# Side-chain preferences of a nanobody against a MaoC-like protein

The target is a MaoC-like domain-containing protein from Bacillales, and the sequence used here may represent a single domain of it. The binder is a nanobody of 121 residues.

Target sequence: MMKKFITAEAIRQYAAASQDLSAIHLDEDAAAEVGFKRPIAHGMYLMGLAQSLYLAEHRAQWITQYELKFHQPIEVDNVVIFDFVEDDCAVKVILTTEAGDVIASGAFSVKEV

Starting nanobody: DVQLVESGGGLVQAGGSLRLSCAASGFTIDDYNVYWGRQAPGKGREWVSGILVEWNYPAYASSVKGRFTISRDNAKNTLYLQMNNLKPEDTALYYCARSDGGFSLRGASYWGQGTQVTVSS

Predicted starting complex, target first:
């Protein structure tokens, strides 16, 4: 179980690097118009972060397949909890809020280098 | 050609329900941000509800949350809006829109002609 605080600044940096500059990720008024209190994180940002967190603790491994289903967005400046459950060459991954709501769930396959 | 055709509007008493449909053609509805907007007489356009494509997640304006439910049927290429507990202030021309860049009304590239919803007291 790993906790990460997803900052508005990290999302702005990801938006610039990825060129996904959609206002819902960056603009308080745009997010408010569609019913959020704050801009929301990119799903692809969270997907990449989960991969990075896992591999930082498994340096002899690499990911061969990766599927992540998104269930609900997460607003910037919130904590995301990353849970990894290893079973042979498969790793189940679940992203939750501190309240226990599922943000995303999926799995990836790993292989030794 | 991209087309959006709304239907299901009508006259209803306060507290009543209506279900709107938006039939899409010329594109696959689950590939784009498609949403419902409305325009009351003498007022600007208001964003009502949409589905965040990246998240497959319904979002609602605060004025309709808990009363309206958005859904889609990909096999019919159709977006729906179930409107419950309707109020006179919900009276408006309801239209669906396709945005190529987010949920903002300013980002919408295509609009339907709309369907009128009138809620009597």

The site on the target combines helical residues, among them Ile24, Glu33, Val34 and Gly43, with the strand residue Phe70 and loops bearing Ser22, Phe36, Ile40, Gln72 and Pro73. The starting nanobody meets it through Leu52, Glu54, Trp55 and Tyr57 of CDR2, Phe103 of CDR3, and the framework residues Trp47 and Lys65. Numbering is sequential along each chain and follows no antibody scheme.

All structures and changes in binding described here are computational predictions, not experimental observations. Each variant is made from the best design so far, called the parent sequence, and is compared with it.

## The CDR2 tip and the flank of CDR3

The first variant combines W55F with S109D and is expected to strengthen binding. The original Trp55 lies against target residues Gly43, Leu46, Phe70, Gln72, Pro73 and Ile103. The smaller phenylalanine gives up Leu46 and Ile103, keeps the others and adds Ile40, which may mean that a single ring seats better on this largely nonpolar surface. Binder position 109 has no steady contact before or after, although neither mutation can be credited alone. Both enter the parent sequence.

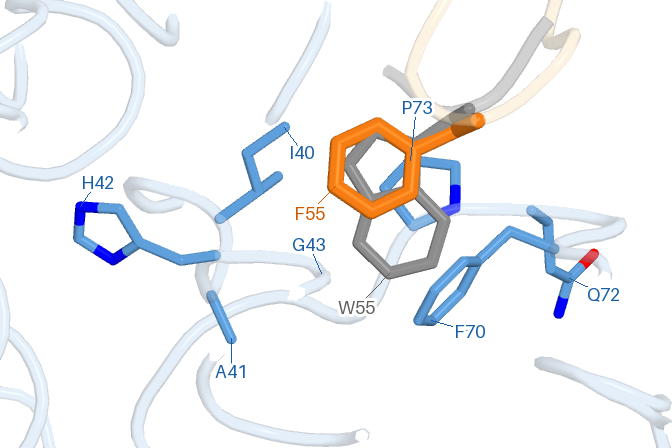
W55F is shown near target Ile40, Gly43, Phe70 and Pro73, with the old side chain gray, the new one orange and target residues blue. The close-ups each come from a single predicted structure, whose polar contacts are dashed; the text follows the consensus of the predictions, so the two can differ.

The variant carrying E54R and N56S is classified, by prediction, as strongly affinity-reducing. Binder Glu54 forms a hydrogen bond to the backbone of target Gly43, whereas arginine loses that bond and rests against target Met44. A carboxylate can accept a hydrogen bond from a backbone amide and arginine's side chain cannot, which offers a plausible explanation. Binder residue 56 only grazes target Phe70 in either form, but its share of the loss is unknown.

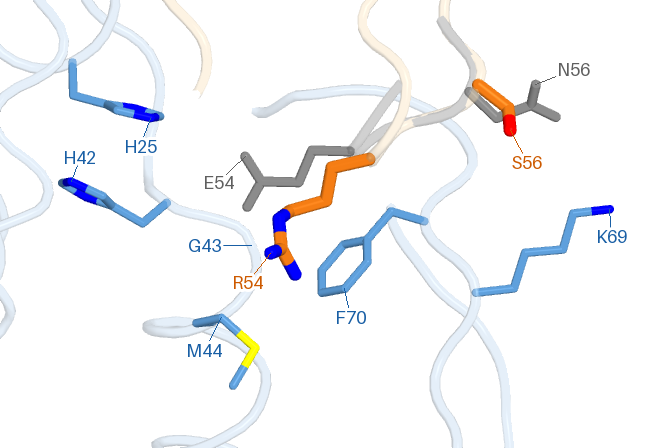
E54R and N56S are shown with target His42, Gly43, Met44 and Phe70.

The G107D change is predicted to help binding. Neither glycine nor aspartate at this CDR3 position makes a lasting contact with the target, so the contacts do not explain the gain. Replacing glycine may restrict the loop's flexibility, though this is conjecture. Asp107 is carried forward.

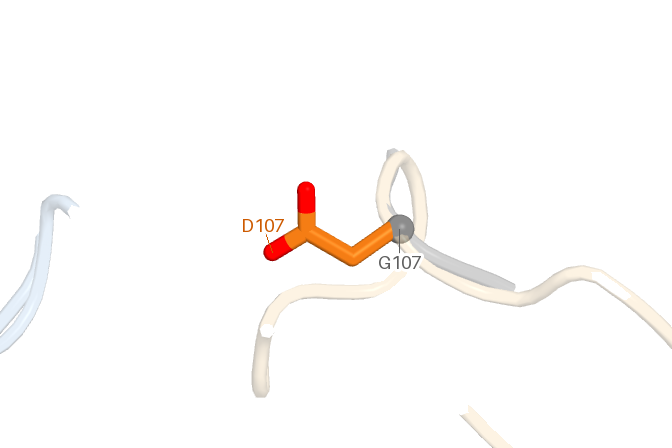
G107D is shown with no target residue close enough to be drawn.

## The nonpolar face of CDR2 and neighbouring loops

F55N is expected to weaken binding. The asparagine stays against target Phe70 and Gln72 and reaches His71, but no longer meets Ile40, Gly43 or Pro73. Nearby, binder Glu54 gains contact with target Phe70, while binder Leu52 parts from target Ile24. A short amide probably cannot span the surface that the ring covers.

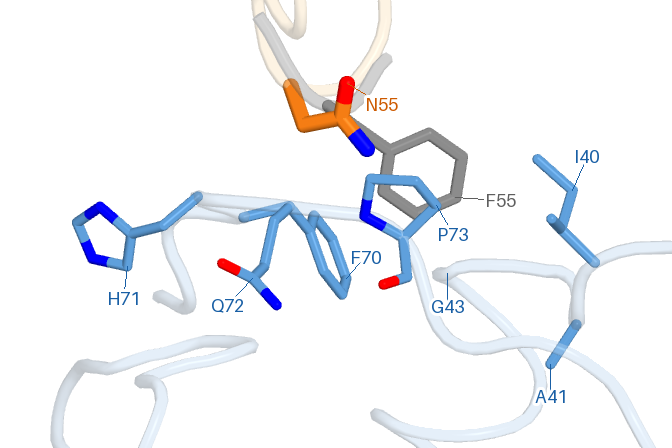
F55N is shown with target Ile40, Phe70, His71, Gln72 and Pro73.

For F55I with F103Y, the predicted classification is strongly affinity-reducing. Binder Ile55 retains only target Phe70 and Pro73. In CDR3, Phe103 touches target Ile24 and Val34, whereas tyrosine keeps Ile24 alone, and binder Ser104 gains a hydrogen bond to target Glu33. The new bond apparently does not offset the lost packing, and the effects of the two mutations cannot be separated.

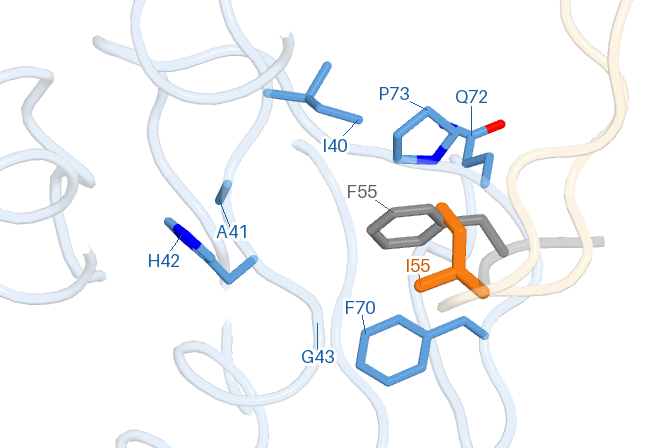
F55I is shown with target Ile40, Gly43, Phe70 and Pro73.

The L52G change is predicted to hurt binding severely. In the parent sequence, Leu52 sits against target Ile24 and Phe36, a natural pairing of hydrophobic side chains. With glycine, the nanobody cannot be placed reliably on the target, so no new contacts can be described. Removing the side chain may both leave a gap and loosen CDR2.

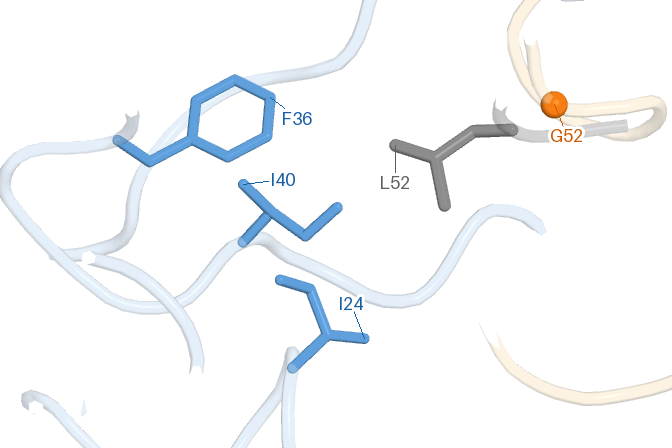
L52G is shown with target Ile24, Phe36 and Ile40.

I29V is expected to leave binding about unchanged. This CDR1 position has no persistent contact with the target as either residue, and the loss of one methyl group away from the interface is presumably easy to accommodate. The parent sequence keeps Ile29.

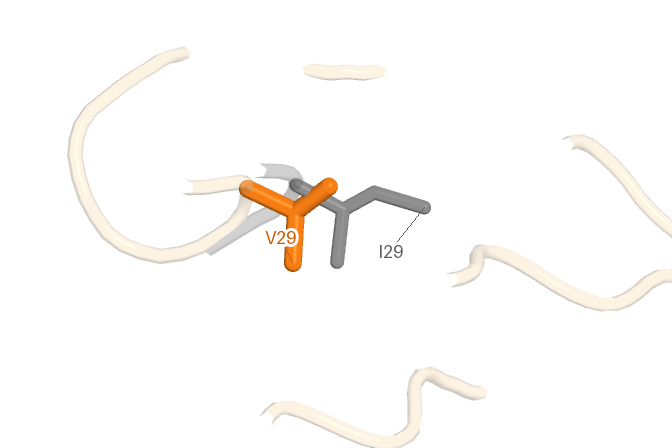
I29V is shown without target residues, none being near enough to draw.

The F55M variant falls in the affinity-reducing class, as computed. Methionine holds target Phe70 and Pro73 but lets go of Ile40, Gly43 and Gln72, and binder Leu52 also separates from target Ile24 and Phe36. A flexible nonpolar chain seems a poor substitute for a flat, rigid ring, which may also help to position its neighbours.

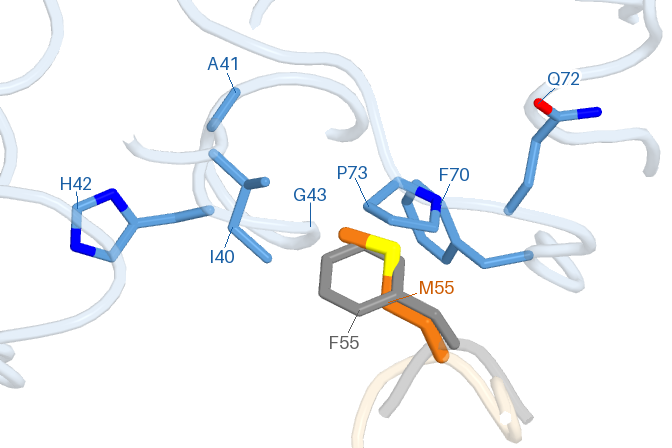
F55M is shown with target Ile40, Gly43, Phe70, Gln72 and Pro73.

The F55L change greatly hurts predicted binding. Like methionine, leucine reaches only target Phe70 and Pro73, and binder Leu52 again loses target Ile24 and Phe36. Hydrophobicity alone therefore appears insufficient at position 55, where the shape of the side chain probably matters as well. Phe55 stays in the parent sequence.

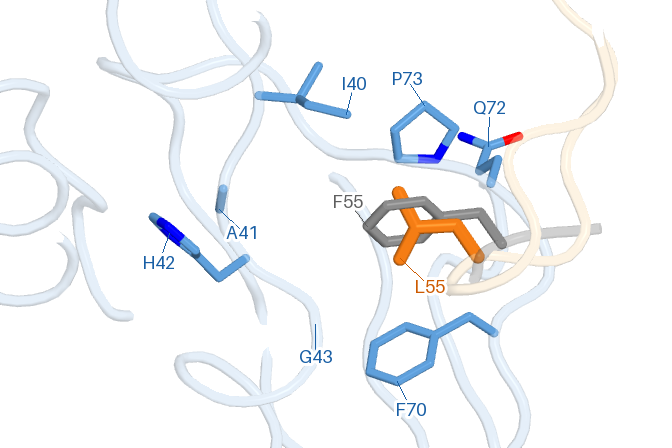
F55L is shown with target Ile40, Gly43, Phe70 and Pro73.

## CDR3 and the helical edge of the site

S104L is expected to strengthen binding. Binder Ser104 merely brushes target Glu33, whereas leucine settles against target Ala30 in the same helical stretch. The longer, nonpolar side chain plausibly covers the alanine's methyl group and extends the hydrophobic contact made by the adjacent binder Phe103. Leu104 joins the parent sequence.

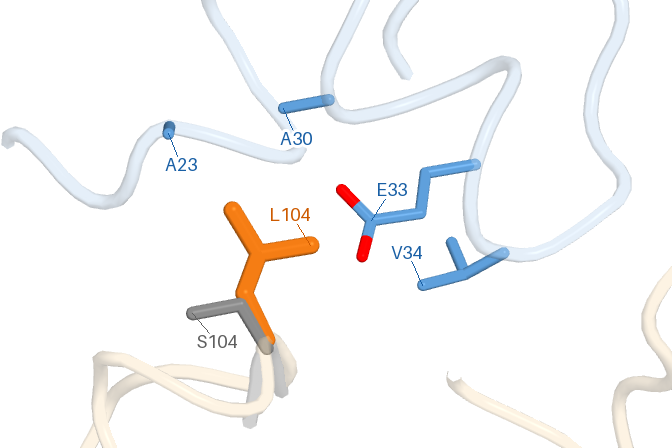
S104L is shown with target Ala23, Ala30, Glu33 and Val34.

Together, G101I and L104R are classified as affinity-reducing in the prediction. Binder Gly101 makes a backbone hydrogen bond to target Ser22, which isoleucine replaces with a glancing contact. Binder Arg104 still meets target Ala30 and also lies against Glu33, but no salt bridge is evident despite the opposite charges. The cost could come from branching close to the backbone at 101, from charge at 104, or from both.

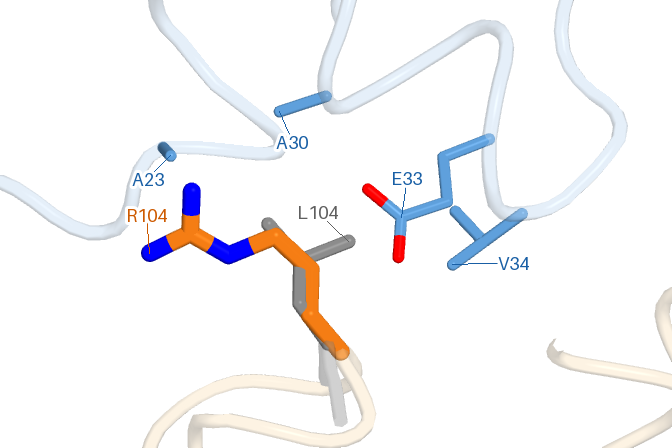
L104R is shown with target Ala23, Ala30, Glu33 and Val34.

## CDR2 from its tip to its base

The combined E54D and F55L change is predicted to hurt binding severely. The shorter Asp54 loses the hydrogen bond and packing with target Gly43, and its carboxylate lies near the like charge of target Asp20. Binder Leu55 again keeps only target Phe70 and Pro73. Repulsion may contribute, but F55L was already very unfavorable alone, so the separate cost of aspartate is uncertain.

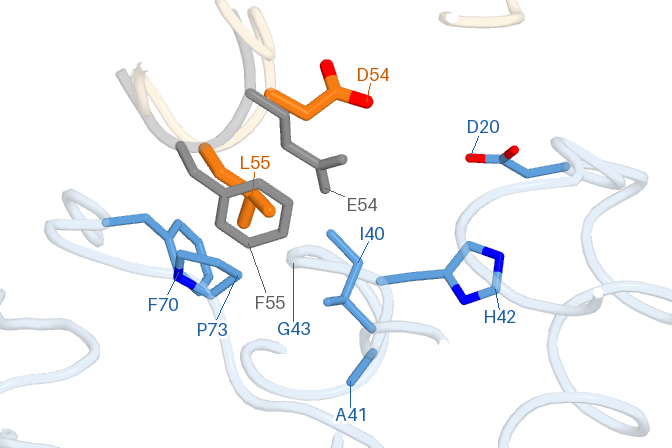
F55L and E54D are shown with target Asp20, Gly43, Phe70 and Pro73.

Y57R with R106S is expected to weaken binding greatly. Binder Tyr57 normally lies across target Phe36, Gln72 and Pro73, while binder Arg106 only skims target Ala23. The variant yields no dependable bound arrangement. Exchanging a well-packed aromatic ring for a charged chain seems the likelier cause, but the mutations were not tested separately.

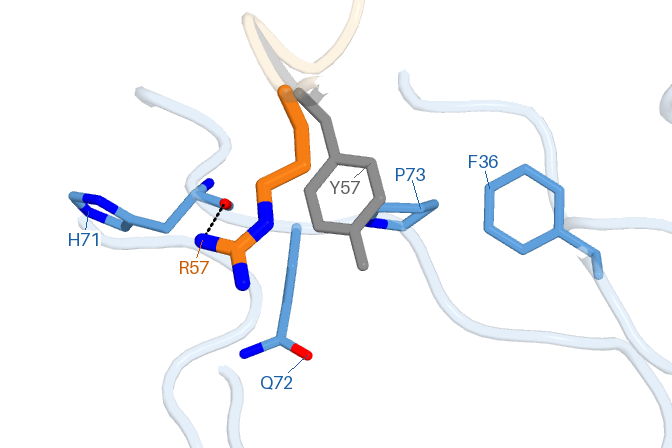
Y57R is shown with target Phe36, His71, Gln72 and Pro73.

The predicted classification of A59V is affinity-reducing. Binder Ala59 touches target Phe36, and valine keeps that contact while adding target Val34. However, binder Trp47 loses target Glu33 and binder Tyr57 loses target Phe36. The added bulk appears to hold neighbouring side chains off the surface, suggesting that this position suits a small residue.

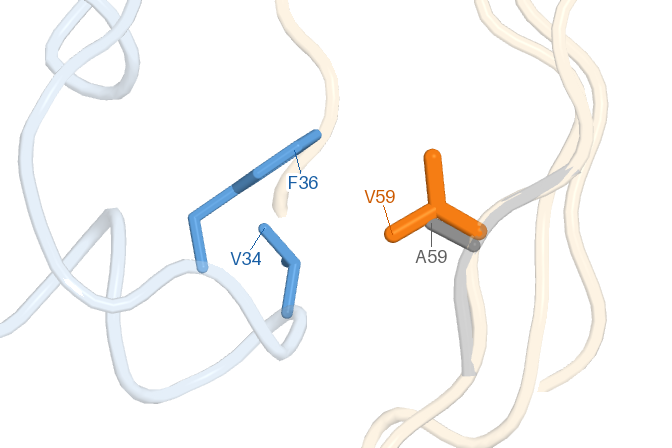
A59V is shown with target Val34 and Phe36.

The F55L change, now made in the parent sequence containing Leu104, is predicted to hurt binding, plainly though less severely than before. Leucine once more misses target Ile40, Gly43 and Gln72, and binder Leu52 loses target Phe36. Framework Lys65 gains a hydrogen bond to the backbone of target Gly35, which seemingly cannot compensate for the missing ring.

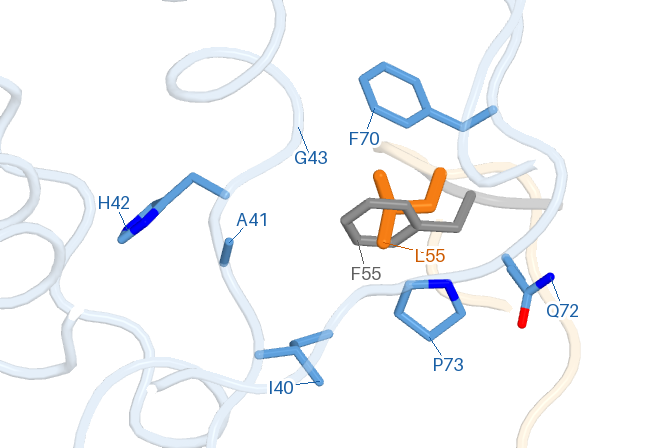
F55L is shown beside target Ile40, Gly43, Phe70, Gln72 and Pro73.

Pairing F55L with F103I is expected to weaken binding by a large margin. Binder Leu55 is again confined to target Phe70 and Pro73. The isoleucine at binder position 103 loses target Ile24 and scarcely reaches Val34, while binder Glu54 comes near the negative charge of target Asp20. The loss exceeds that of F55L alone in the same parent sequence, which suggests that the ring at 103 makes its own contribution.

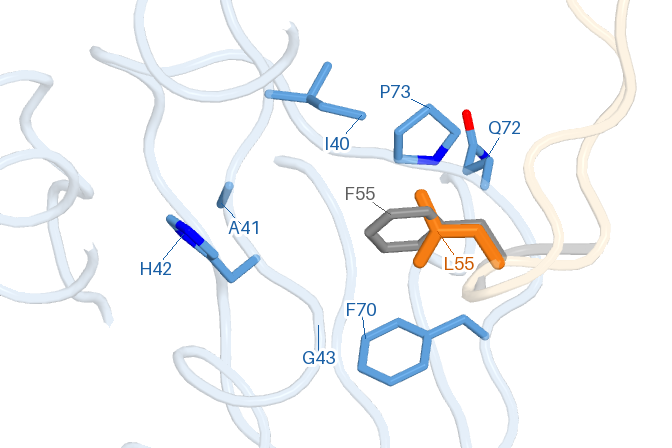
F55L is shown near target Ile40, His42, Gly43, Phe70 and Pro73.

The Y57L variant is computed to be affinity-reducing. Leucine keeps target Gln72 but exchanges Phe36 and Pro73 for Phe70 and His71. Binder Glu54 gains a hydrogen bond to target His25 and packing against His42, yet also approaches the acidic Asp20. Meanwhile, binder Leu52 loses target Ile24 and binder Phe55 loses target Gln72. Such widespread shifts suggest that tyrosine helps to seat the whole loop.

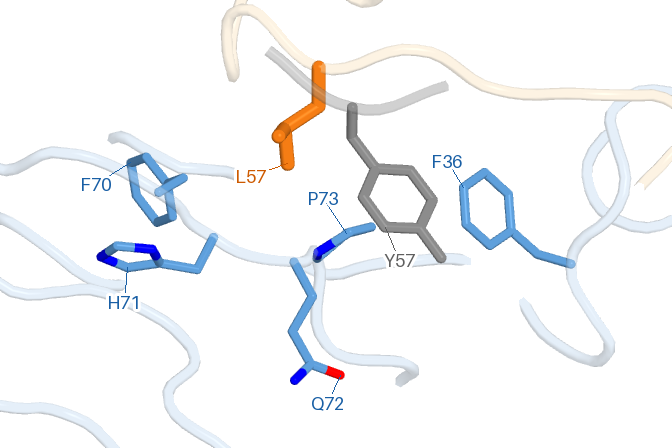
Y57L is shown with target Phe36, Phe70, His71, Gln72 and Pro73.

## CDR3 beside the target's Ser22 loop

The G101A change is predicted to be roughly neutral for binding. Alanine loses the backbone hydrogen bond to target Ser22 and forms no stable contact in its place. That bond therefore seems to contribute little, and its loss is unlikely to explain the earlier result for G101I with L104R.

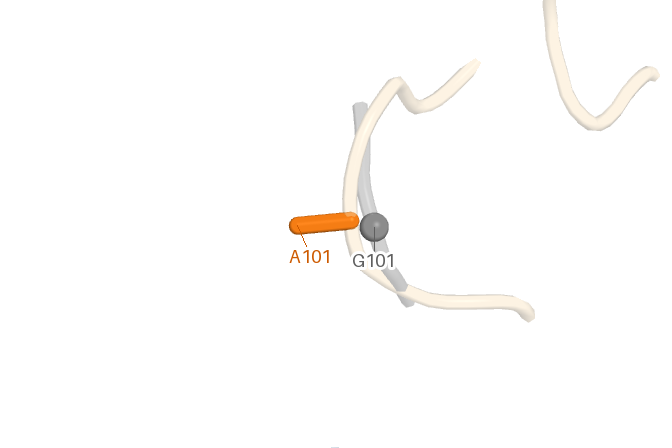
G101A is shown with no target residue within drawing distance.

G101Y is expected to leave binding essentially unchanged. In place of glycine's backbone bond, tyrosine lies against target Asp20 and Ser22 and forms hydrogen bonds to Asp20 and to the backbones of Leu21 and Ser22. These contacts bring no clear advantage, perhaps because the polar groups must give up comparable bonds to water. The parent sequence keeps Gly101.

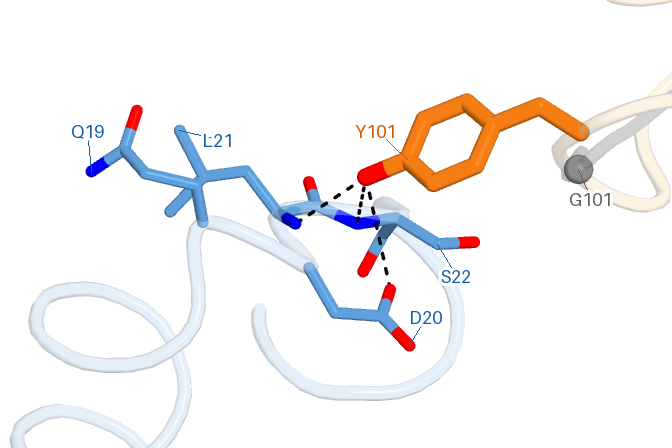
G101Y is shown with target Gln19, Asp20, Leu21 and Ser22.

## The interface as a whole

The best design overall carries W55F, S104L, G107D and S109D. It is predicted to bind far better than the starting nanobody, and its interface is modelled with confidence.

Final nanobody: DVQLVESGGGLVQAGGSLRLSCAASGFTIDDYNVYWGRQAPGKGREWVSGILVEFNYPAYASSVKGRFTISRDNAKNTLYLQMNNLKPEDTALYYCARSDGGFLLRDADYWGQGTQVTVSS

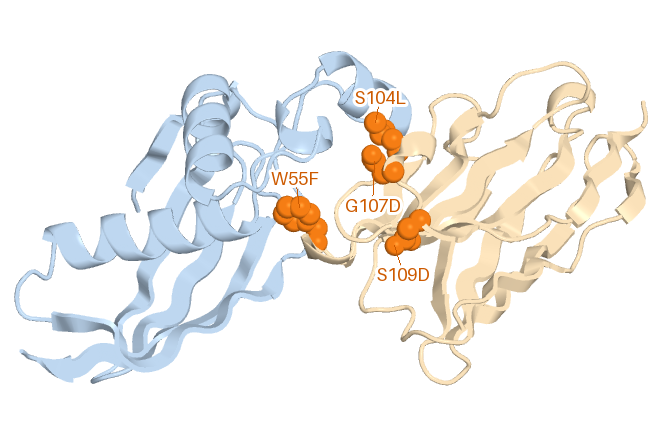
The final complex is shown with the target pale blue, the binder pale orange and the side chains that differ from the start as orange spheres.

The predictions favor an interface carried mainly by CDR2. Binder position 55 suits phenylalanine, whose ring covers target Ile40, Gly43, Phe70, Gln72 and Pro73. Around it, they favor a hydrophobic Leu52 against target Ile24 and Phe36, an aromatic Tyr57 across target Phe36 and Pro73, and a small Ala59. Glutamate appears preferable at binder position 54, where it reaches the backbone of target Gly43, although that evidence comes only from paired mutations.

In CDR3, the predictions favor nonpolar side chains facing the helices, with Phe103 on target Ile24 and Val34 and Leu104 on target Ala30. Binder Asp107 helps for reasons the contacts do not reveal, the separate value of Asp109 is unknown, and position 101 accepts glycine, alanine or tyrosine about equally. The changes to avoid are aliphatic or small polar replacements for Phe55, loss of the ring at 57 or the side chain at 52, added bulk at 59 and, more tentatively, replacement of Phe103 or a shortened or reversed charge at 54.